Tuning a nanobody against a Paraburkholderia DUF971 protein

The target is a DUF971 domain-containing protein from Paraburkholderia: MNIPVIPVIPLELRAEGATLLLVWPDGARQRLAVAALRAACLCGPCRAARLRGMDPAKSIPADLTLTGVAPMGYGVQLVFSDGHDRGIYPWNWLENFPSTPAQTALTRPPGKVTSSAAPSSMPR

The starting nanobody, numbered sequentially rather than by an antibody scheme: QVQLVESGGGLVQAGGSLRLSCAASGFTSDDLFVYWYRQAPGKEREWVAAISWSSGITRYADSVKGRFTISRDNAKNTVYLQMNSLKPEDTAVYYCNVLEITESGEEYDYWGQGTQVTVSA

Here is the predicted structure of the unmutated complex.
């Protein structure tokens, strides 16, 4: 089986406190908990800890933030506020990663022509 | 009041070119993402191209890469879709969509009325 797969690359990544926002080219918005990304880090030491039966999620604060976001060809390097900088996250892995619930229902509805109504439409 | 107006559609022979325009007015922010979609008769609407207004980063669907170019003109508040090497399969109504995501994370979608592109063999 050979499928030439070119990963879909986001238009933008935006650190929003304890959340990473990804804006995908087809209009999808994805918000990922920074602590969940840290717990799922794919680097060698984090993988080794999981193989020893450690649960990194229990030691990671829920308010962990990002201090660096560095895109590269196949993915993004994330630098966390705990100093961890070894995590490189492929785009296709991120696309399939579980999102923070609820707010994804406000994403653009494909195939419909509608206008959004929002309570914060007041000018700034 | 936010408004989007598409223009530039028409009838063209295969191999030809068209440039679509999406003129945007009433926006007060640069936190905009602009998309082109198309919908052929009897088919679902599909994504074509996207541009981030602030960064200028562009993305394309595989079916149009190398043939279509999305660009912006900040002075005119207008996004263009340059369509080259047109094929009969490109026949569709083309829609401009603007997504605004505020600093607080609130999201607003705006759609144009659509412009017809017809590519004859």
């Amino acid at each position: 089986m050979n499928i030439p797969v070119i990963p879909v690359i986001p238009l933008e990544l935006r650190a929003e406190g304890a959340t990473l926002l990804l804006v995908w080219p087809d209009g999808a918005r994805q918000r990922l908990a920074v602590a969940a990304l840290r717990a799922a880090c794919l680097c060698g030491p984090c993988r080794a800890a999981r193989l020893r039966g450690m649960d990194p999620a229990k030691s990671i604060p829920a308010d962990l933030t990002l201090t660096g976001v560095a895109p590269m060809g196949y993915g993004v390097q994330l630098v966390f506020s705990d100093g961890h900088d070894r995590g490189i996250y492929p785009w296709n892995w991120l696309e399939n990663f579980p999102s923070t619930p609820a707010q994804t229902a406000l994403t653009r509805p494909p195939g419909k022509v509608t206008s959004s109504a929002a309570p914060s439409s007041m000018p700034r | 009041q936010v408004q989007l107006v598409e223009s530039g559609g028409g009838l063209v022979q295969a191999g030809g070119s068209l440039r679509l325009s999406c003129a945007a007015s009433g926006f007060t922010s640069d936190d905009l993402f602009v998309y082109w979609y198309r919908q052929a008769p009897g088919k679902e609407r599909e994504w074509v191209a996207a541009i981030s207004w602030s960064s200028g980063i562009t993305r394309y669907a595989d079916s149009v890469k190398g043939r279509f170019t999305i660009s912006r003109d900040n002075a005119k508040n207008t996004v263009y879709l340059q369509m080259n090497s047109l094929k009969p399969e490109d026949t569709a109504v083309y829609y401009c969509n603007v997504l605004e995501i505020t600093e607080s994370g609130e999201e607003y979608d705006y759609w144009g009325q659509g412009t017809q592109v017809t590519v004859s063999a």

Every structure and outcome here comes from a computer prediction, not an assay.

1. Do I101Y and T102A together raise predicted binding? They don't; they lower it sharply. In the reference, for now the starting nanobody, CDR3 residue I101 rests against L21 on a target strand, while its neighbour T102 only grazes target R14. The mutant cannot be placed on the target with confidence, so its contacts are unknown. A tyrosine ring may fit poorly where the compact isoleucine sat, but the two mutations cannot be judged separately.

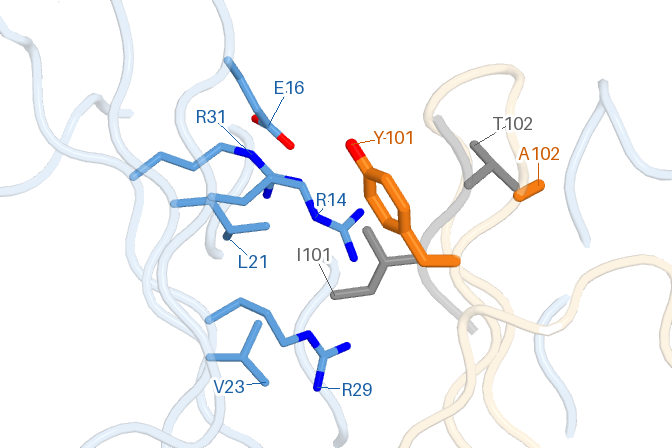
I101Y and T102A overlaid on the earlier pose near target R14, L21 and V23, with old side chains in gray, new ones in orange and target residues in blue. The close-ups each come from a single predicted structure, whose polar contacts are dashed; the text goes by what most predictions agree on, which may be fewer bonds.

2. How would you characterise the outcome of A50I, S52I and Y108F? Predicted binding is impaired. In the reference's CDR2, A50 lies against target L11, and S52 brushes target L11 and E12. Y108, in CDR3, has no lasting contact. No reliable pose emerges for the mutant. Isoleucine is a natural partner for leucine, but two branched side chains replacing small ones may crowd this spot.

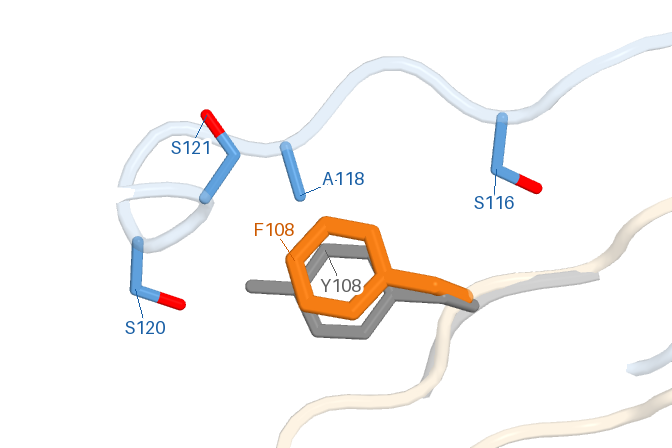
Y108F overlaid on the earlier pose, with target S116, A118, S120 and S121.

3. Do F33L, I101R and D109Y make a better binder, a worse one or an equivalent one? A far worse one, by prediction. The reference's F33, in CDR1, covers target L11, E12 and V23, its I101 meets target L21, and its D109, in CDR3, forms a salt bridge with target R29. The mutant's placement is uncertain. It gives up a ring and an ion pair, and the new arginine may be repelled by the arginines on this face of the target.

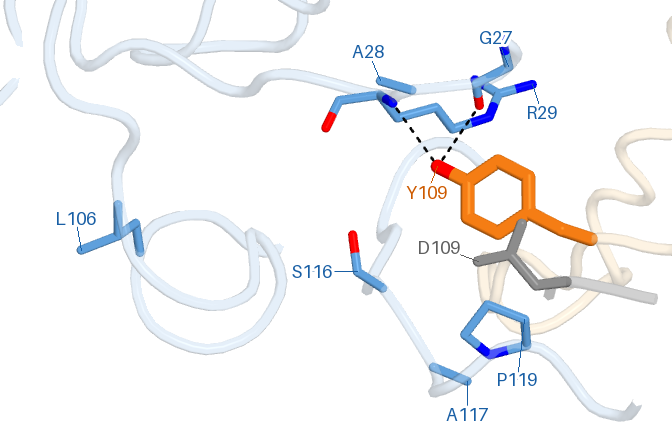
D109Y with target G27, A28, R29 and L106.

4. How would Y35T, R59Q and L99I change engagement with the target? They are predicted to weaken it. In the reference, Y35 of CDR1 lies against target L11, P25 and G27 and hydrogen-bonds to the backbone of target W24. R59 of CDR2 bonds to the backbone of target I9 and P10 and runs alongside I9, L11 and P25, while L99 of CDR3 leans on target R29. The mutant finds no dependable pose, perhaps because threonine and glutamine are too short to do the work of tyrosine and arginine.

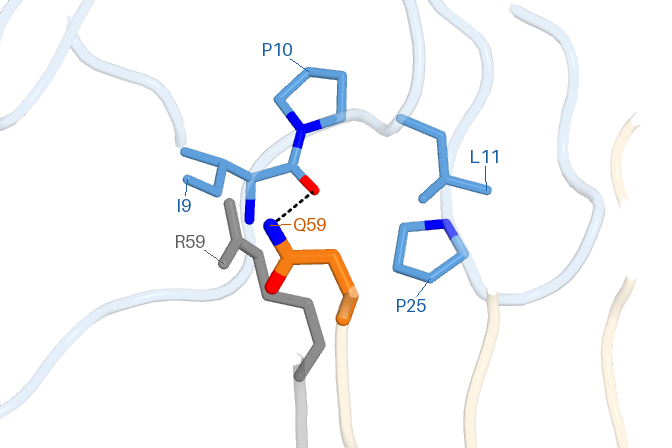
R59Q with target I9, P10, L11 and P25.

5. It is a basic question, but what do Y35D, R59F and N97Q do to affinity? They greatly reduce predicted affinity. The reference's N97, in CDR3, has no steady partner, so suspicion falls on the other two mutations, although the mutant yields no trustworthy structure to check. Aspartate at 35 would put a charge beside target L11 and P25, where a ring sat. Phenylalanine at 59 cannot donate arginine's hydrogen bonds to the target backbone at I9 and P10.

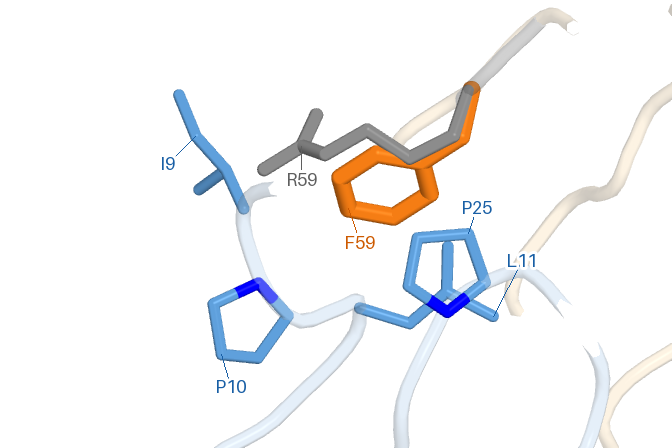
R59F overlaid on the earlier pose, with target I9, P10, L11 and P25.

6. How should the mutant with I101Y and Y108H rank against the reference? Far below it in predicted binding. The reference's I101 touches target L21 and its Y108 makes no regular contact, while the mutant's binding mode is unresolved. I101Y has now fared badly with two different companions, each at a position with little contact. That points toward tyrosine being a poor fit at 101, without isolating it.

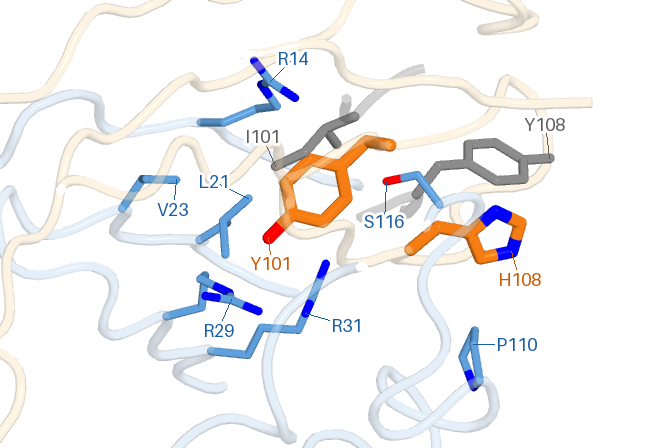
I101Y and Y108H with target R14, L21, V23, R29 and R31.

7. Do Y35Q, R59K and T102R raise predicted binding? They don't; it falls steeply, and no convincing complex is modelled. Glutamine can hydrogen-bond but lacks the flat face that binder Y35 offers target L11 and P25. Lysine keeps the charge of binder R59 but not the broad guanidinium group suited to bonding with the backbone at target I9 and P10. T102R also puts a positive charge where the binder grazed target R14. Any of these could contribute.

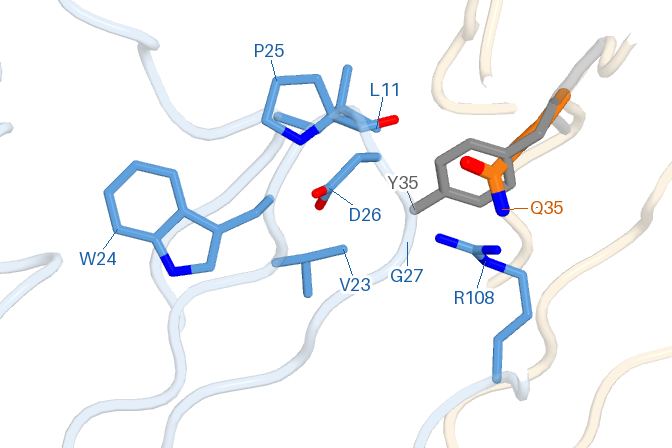
Y35Q overlaid on the earlier pose, with target L11, V23, W24, P25 and G27.

8. How would you describe the outcome of E106S, E107T and D109S? Predicted binding is severely impaired. In the reference's CDR3, E107 forms salt bridges with target R29 and R31, D109 pairs with R29 too, and E106 has no steady partner. The mutant cannot be positioned reliably. Removing all three acids plausibly leaves the loop with too little attraction to these arginines, though it does not show that each acid is needed.

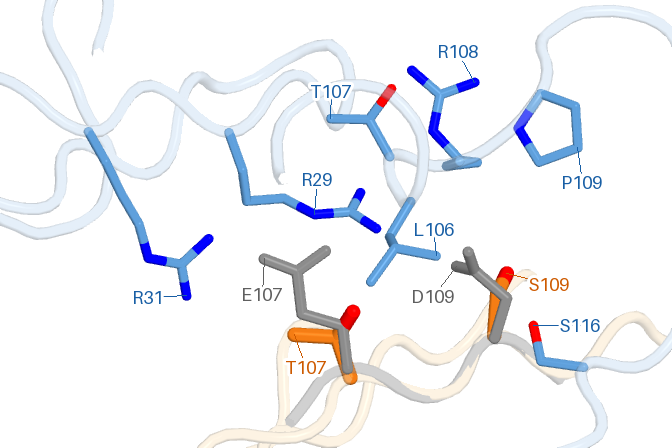
E107T and D109S overlaid on the earlier pose, with target R29, R31 and L106.

9. Is the mutant with F33N, Y35W and I51M a better, worse or equivalent binder? It is predicted to be a far better one, and it becomes the reference. The pose shifts. Binder N33 keeps phenylalanine's contact with target L11 and hydrogen-bonds to target E12, while W35 takes over the contact with target V23 and still meets L11 and G27. The backbone hydrogen bond from position 35 moves from target W24 to P25, and framework W47 loses its own bond to P25. In CDR2, M51 just reaches target L11, where isoleucine had no steady contact. Tryptophan's broad ring and NH donor seem well suited to this patch of nonpolar side chains and exposed backbone, but the credit belongs to the three mutations together.

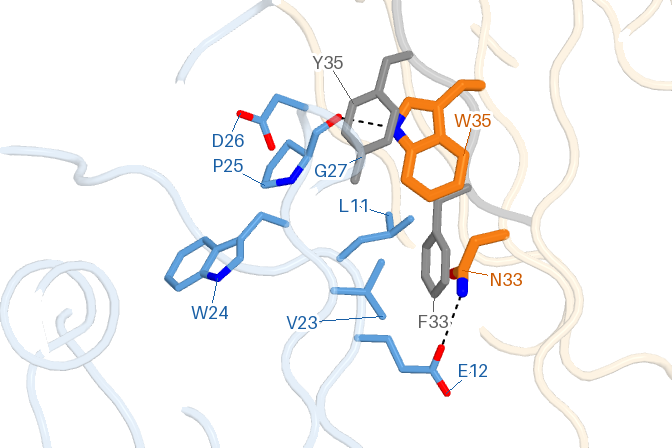
Y35W and F33N with target L11, E12, V23, W24, P25 and G27.

10. How would L99G and G105A alter the binder's engagement with the target? They weaken it in the prediction. Glycine at 99 keeps only a trace of leucine's contact with target R29, and alanine at 105 loses the hydrogen bond that the glycine backbone made to target R31. As the pose shifts, binder N33 lets go of target E12, and the backbones of binder I101 and T102 release target R14. New contacts from binder D31, S52 and W111 to target R14, E12 and P110, respectively, evidently do not make up for the loosened CDR3.

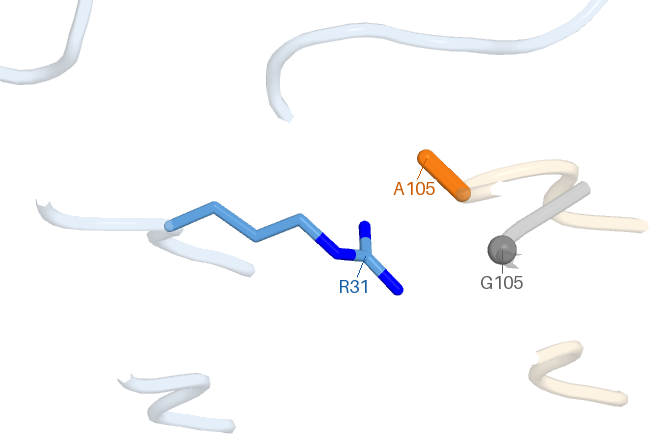
G105A beside target R31, with the old binder overlaid on the new pose.

11. Put simply, what do M51F and I101D do to affinity? They are expected to reduce it greatly. The reference's M51 only skims target L11, but its I101 lies against target R14 and L21 and bonds to R14 through its backbone. An acid near an arginine looks attractive, yet the mutant has no credible pose. Like tyrosine and arginine before it, aspartate may be a poor substitute for an aliphatic side chain here, though the bulky F51 could also be responsible.

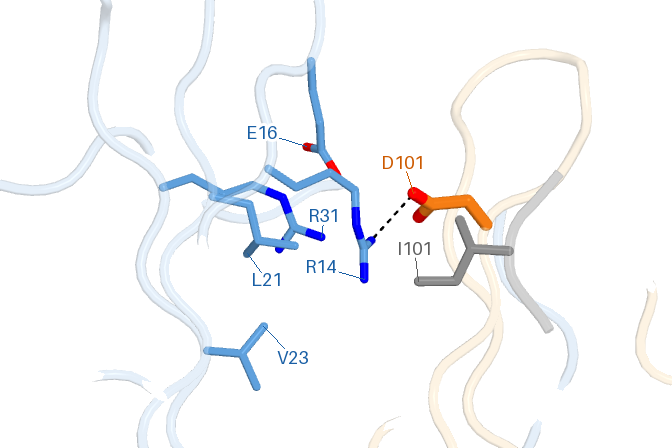
I101D with target R14, E16, L21, V23 and R31.

12. Where does the mutant with E107R and Y108R rank in predicted binding? Far below the reference. Binder E107 lies along target R29 and R31 and forms salt bridges with both, while Y108 still has no settled contact. The mutant's position on the target is left uncertain. Charge repulsion is the likely explanation, since one arginine replaces the acid facing the target's pair and another arrives next door.

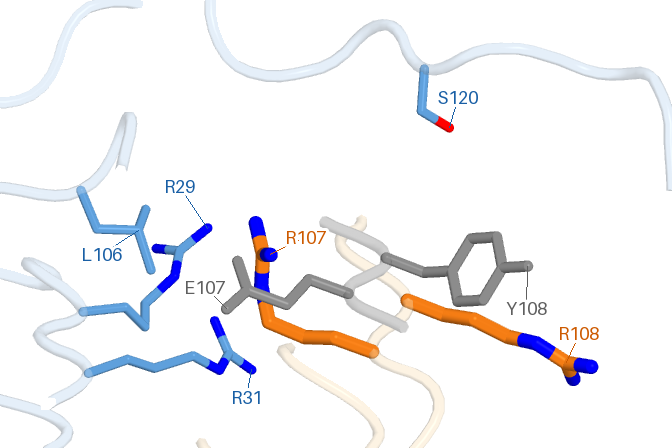
E107R and Y108R overlaid on the earlier pose, with target R29, R31 and L106.

13. Do N33Y and S54I raise predicted binding? They don't; it stays about flat, and the reference is kept. The pose shifts, and binder Y33 rests against target L11 and E12, giving up asparagine's hydrogen bond to E12. Position 54, in CDR2, has no steady contact as either serine or isoleucine. Ring contact seems able to stand in for the hydrogen bond, which suggests that position 33 has some freedom.

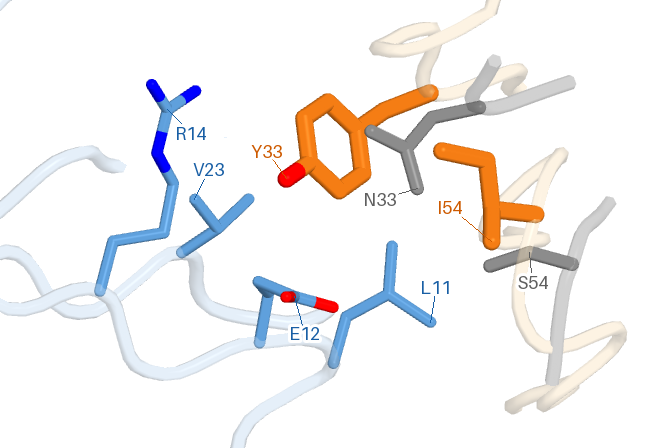
N33Y and S54I with target L11, E12, R14 and V23.

14. How would you characterise the effect of G105N and D109L? Predicted binding improves, and this mutant becomes the reference. Where glycine's backbone bonded to target R31, binder N105 hydrogen-bonds to target R14, lies against E16 and bonds through its backbone to Q103. Binder L109 trades the salt bridge with target R29 for light contact with target R29, A105 and L106. Elsewhere, binder I101 loses its backbone bond to target R14 and its contact with L21, while D31 of CDR1 gains a salt bridge with R14 but sits near the like-charged target E12. Asparagine's polar contacts may drive the gain, though neither mutation is tried alone. The acid at 109 appears dispensable, at least with E107 in place.

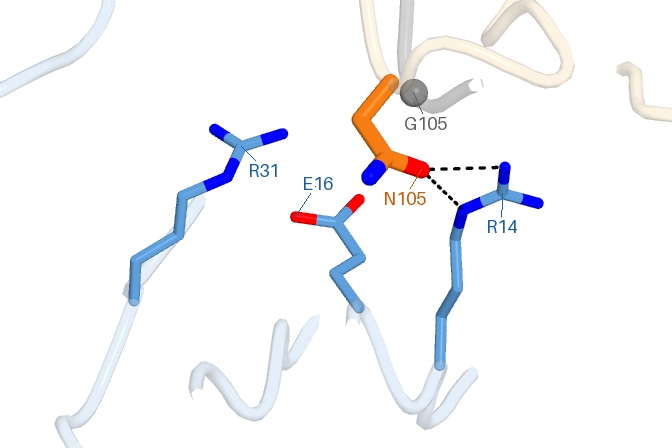
G105N with target R14, E16 and R31.

15. Do D31Y and I57W give a better, worse or equivalent binder? A worse one, according to the prediction. Binder Y31 lies against target E12 and R14, ending the repulsion from E12 but also the salt bridge with R14. In CDR2, W57 meets target L11 and P71, where isoleucine only brushed L11. The hydrogen bond to target E12 passes from binder N33 to S52. The added aromatic contact apparently does not pay for the lost ion pair, although either mutation could be the cause.

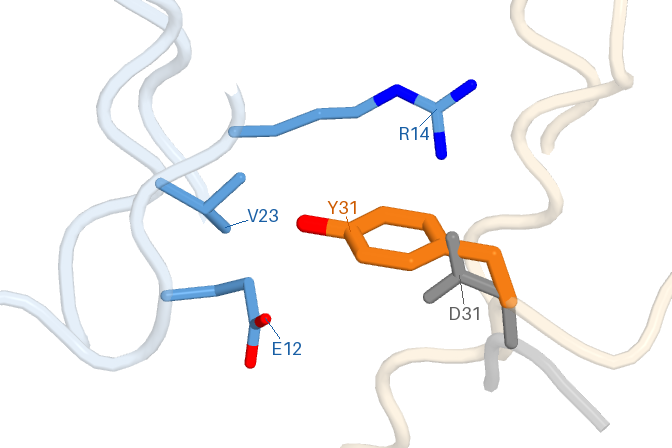
D31Y with target E12, R14 and V23.

The best design overall is mutant 14, which carries F33N, Y35W, I51M, G105N and D109L. It is predicted to bind far better than the starting nanobody, with moderate confidence in the modelled interface.

Its sequence is: QVQLVESGGGLVQAGGSLRLSCAASGFTSDDLNVWWYRQAPGKEREWVAAMSWSSGITRYADSVKGRFTISRDNAKNTVYLQMNSLKPEDTAVYYCNVLEITESNEEYLYWGQGTQVTVSA

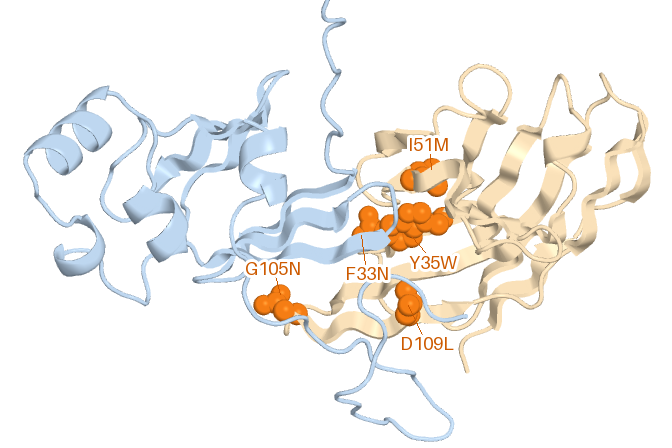
The whole final complex, with the target in pale blue, the binder in pale orange and the side chains that differ from the start as orange spheres.

What does this target want from a binder? Around target L11, V23 and P25, the predictions favor a large aromatic with a hydrogen-bond donor at binder position 35, tryptophan in the best design, supported by small residues at 50 and 52 and by asparagine or tyrosine at 33. They favor keeping binder R59, which bonds to the backbone of target I9 and P10. Framework Y37 and W47, never varied, hold the target's P25–D26 loop.

At the target's arginines, the predictions favor acidic and polar partners: binder E107 for R29 and R31, and D31 and N105 for R14. Aliphatic residues suit binder positions 99 and 101, with L99 against target R29 and I101 against R14, and 109 can be leucine. In the final model, binder E106, E107 and Y108 also meet the target's A105–T107 stretch, and framework W111 reaches target M122 and P123.

The predictions disfavor smaller polar residues at 35, replacing R59, bulk at 50 and 52, tyrosine or a charge at 101, and stripping out CDR3's acids or turning it positive. Since every mutant combines mutations, each of these preferences is an inference from groups of changes.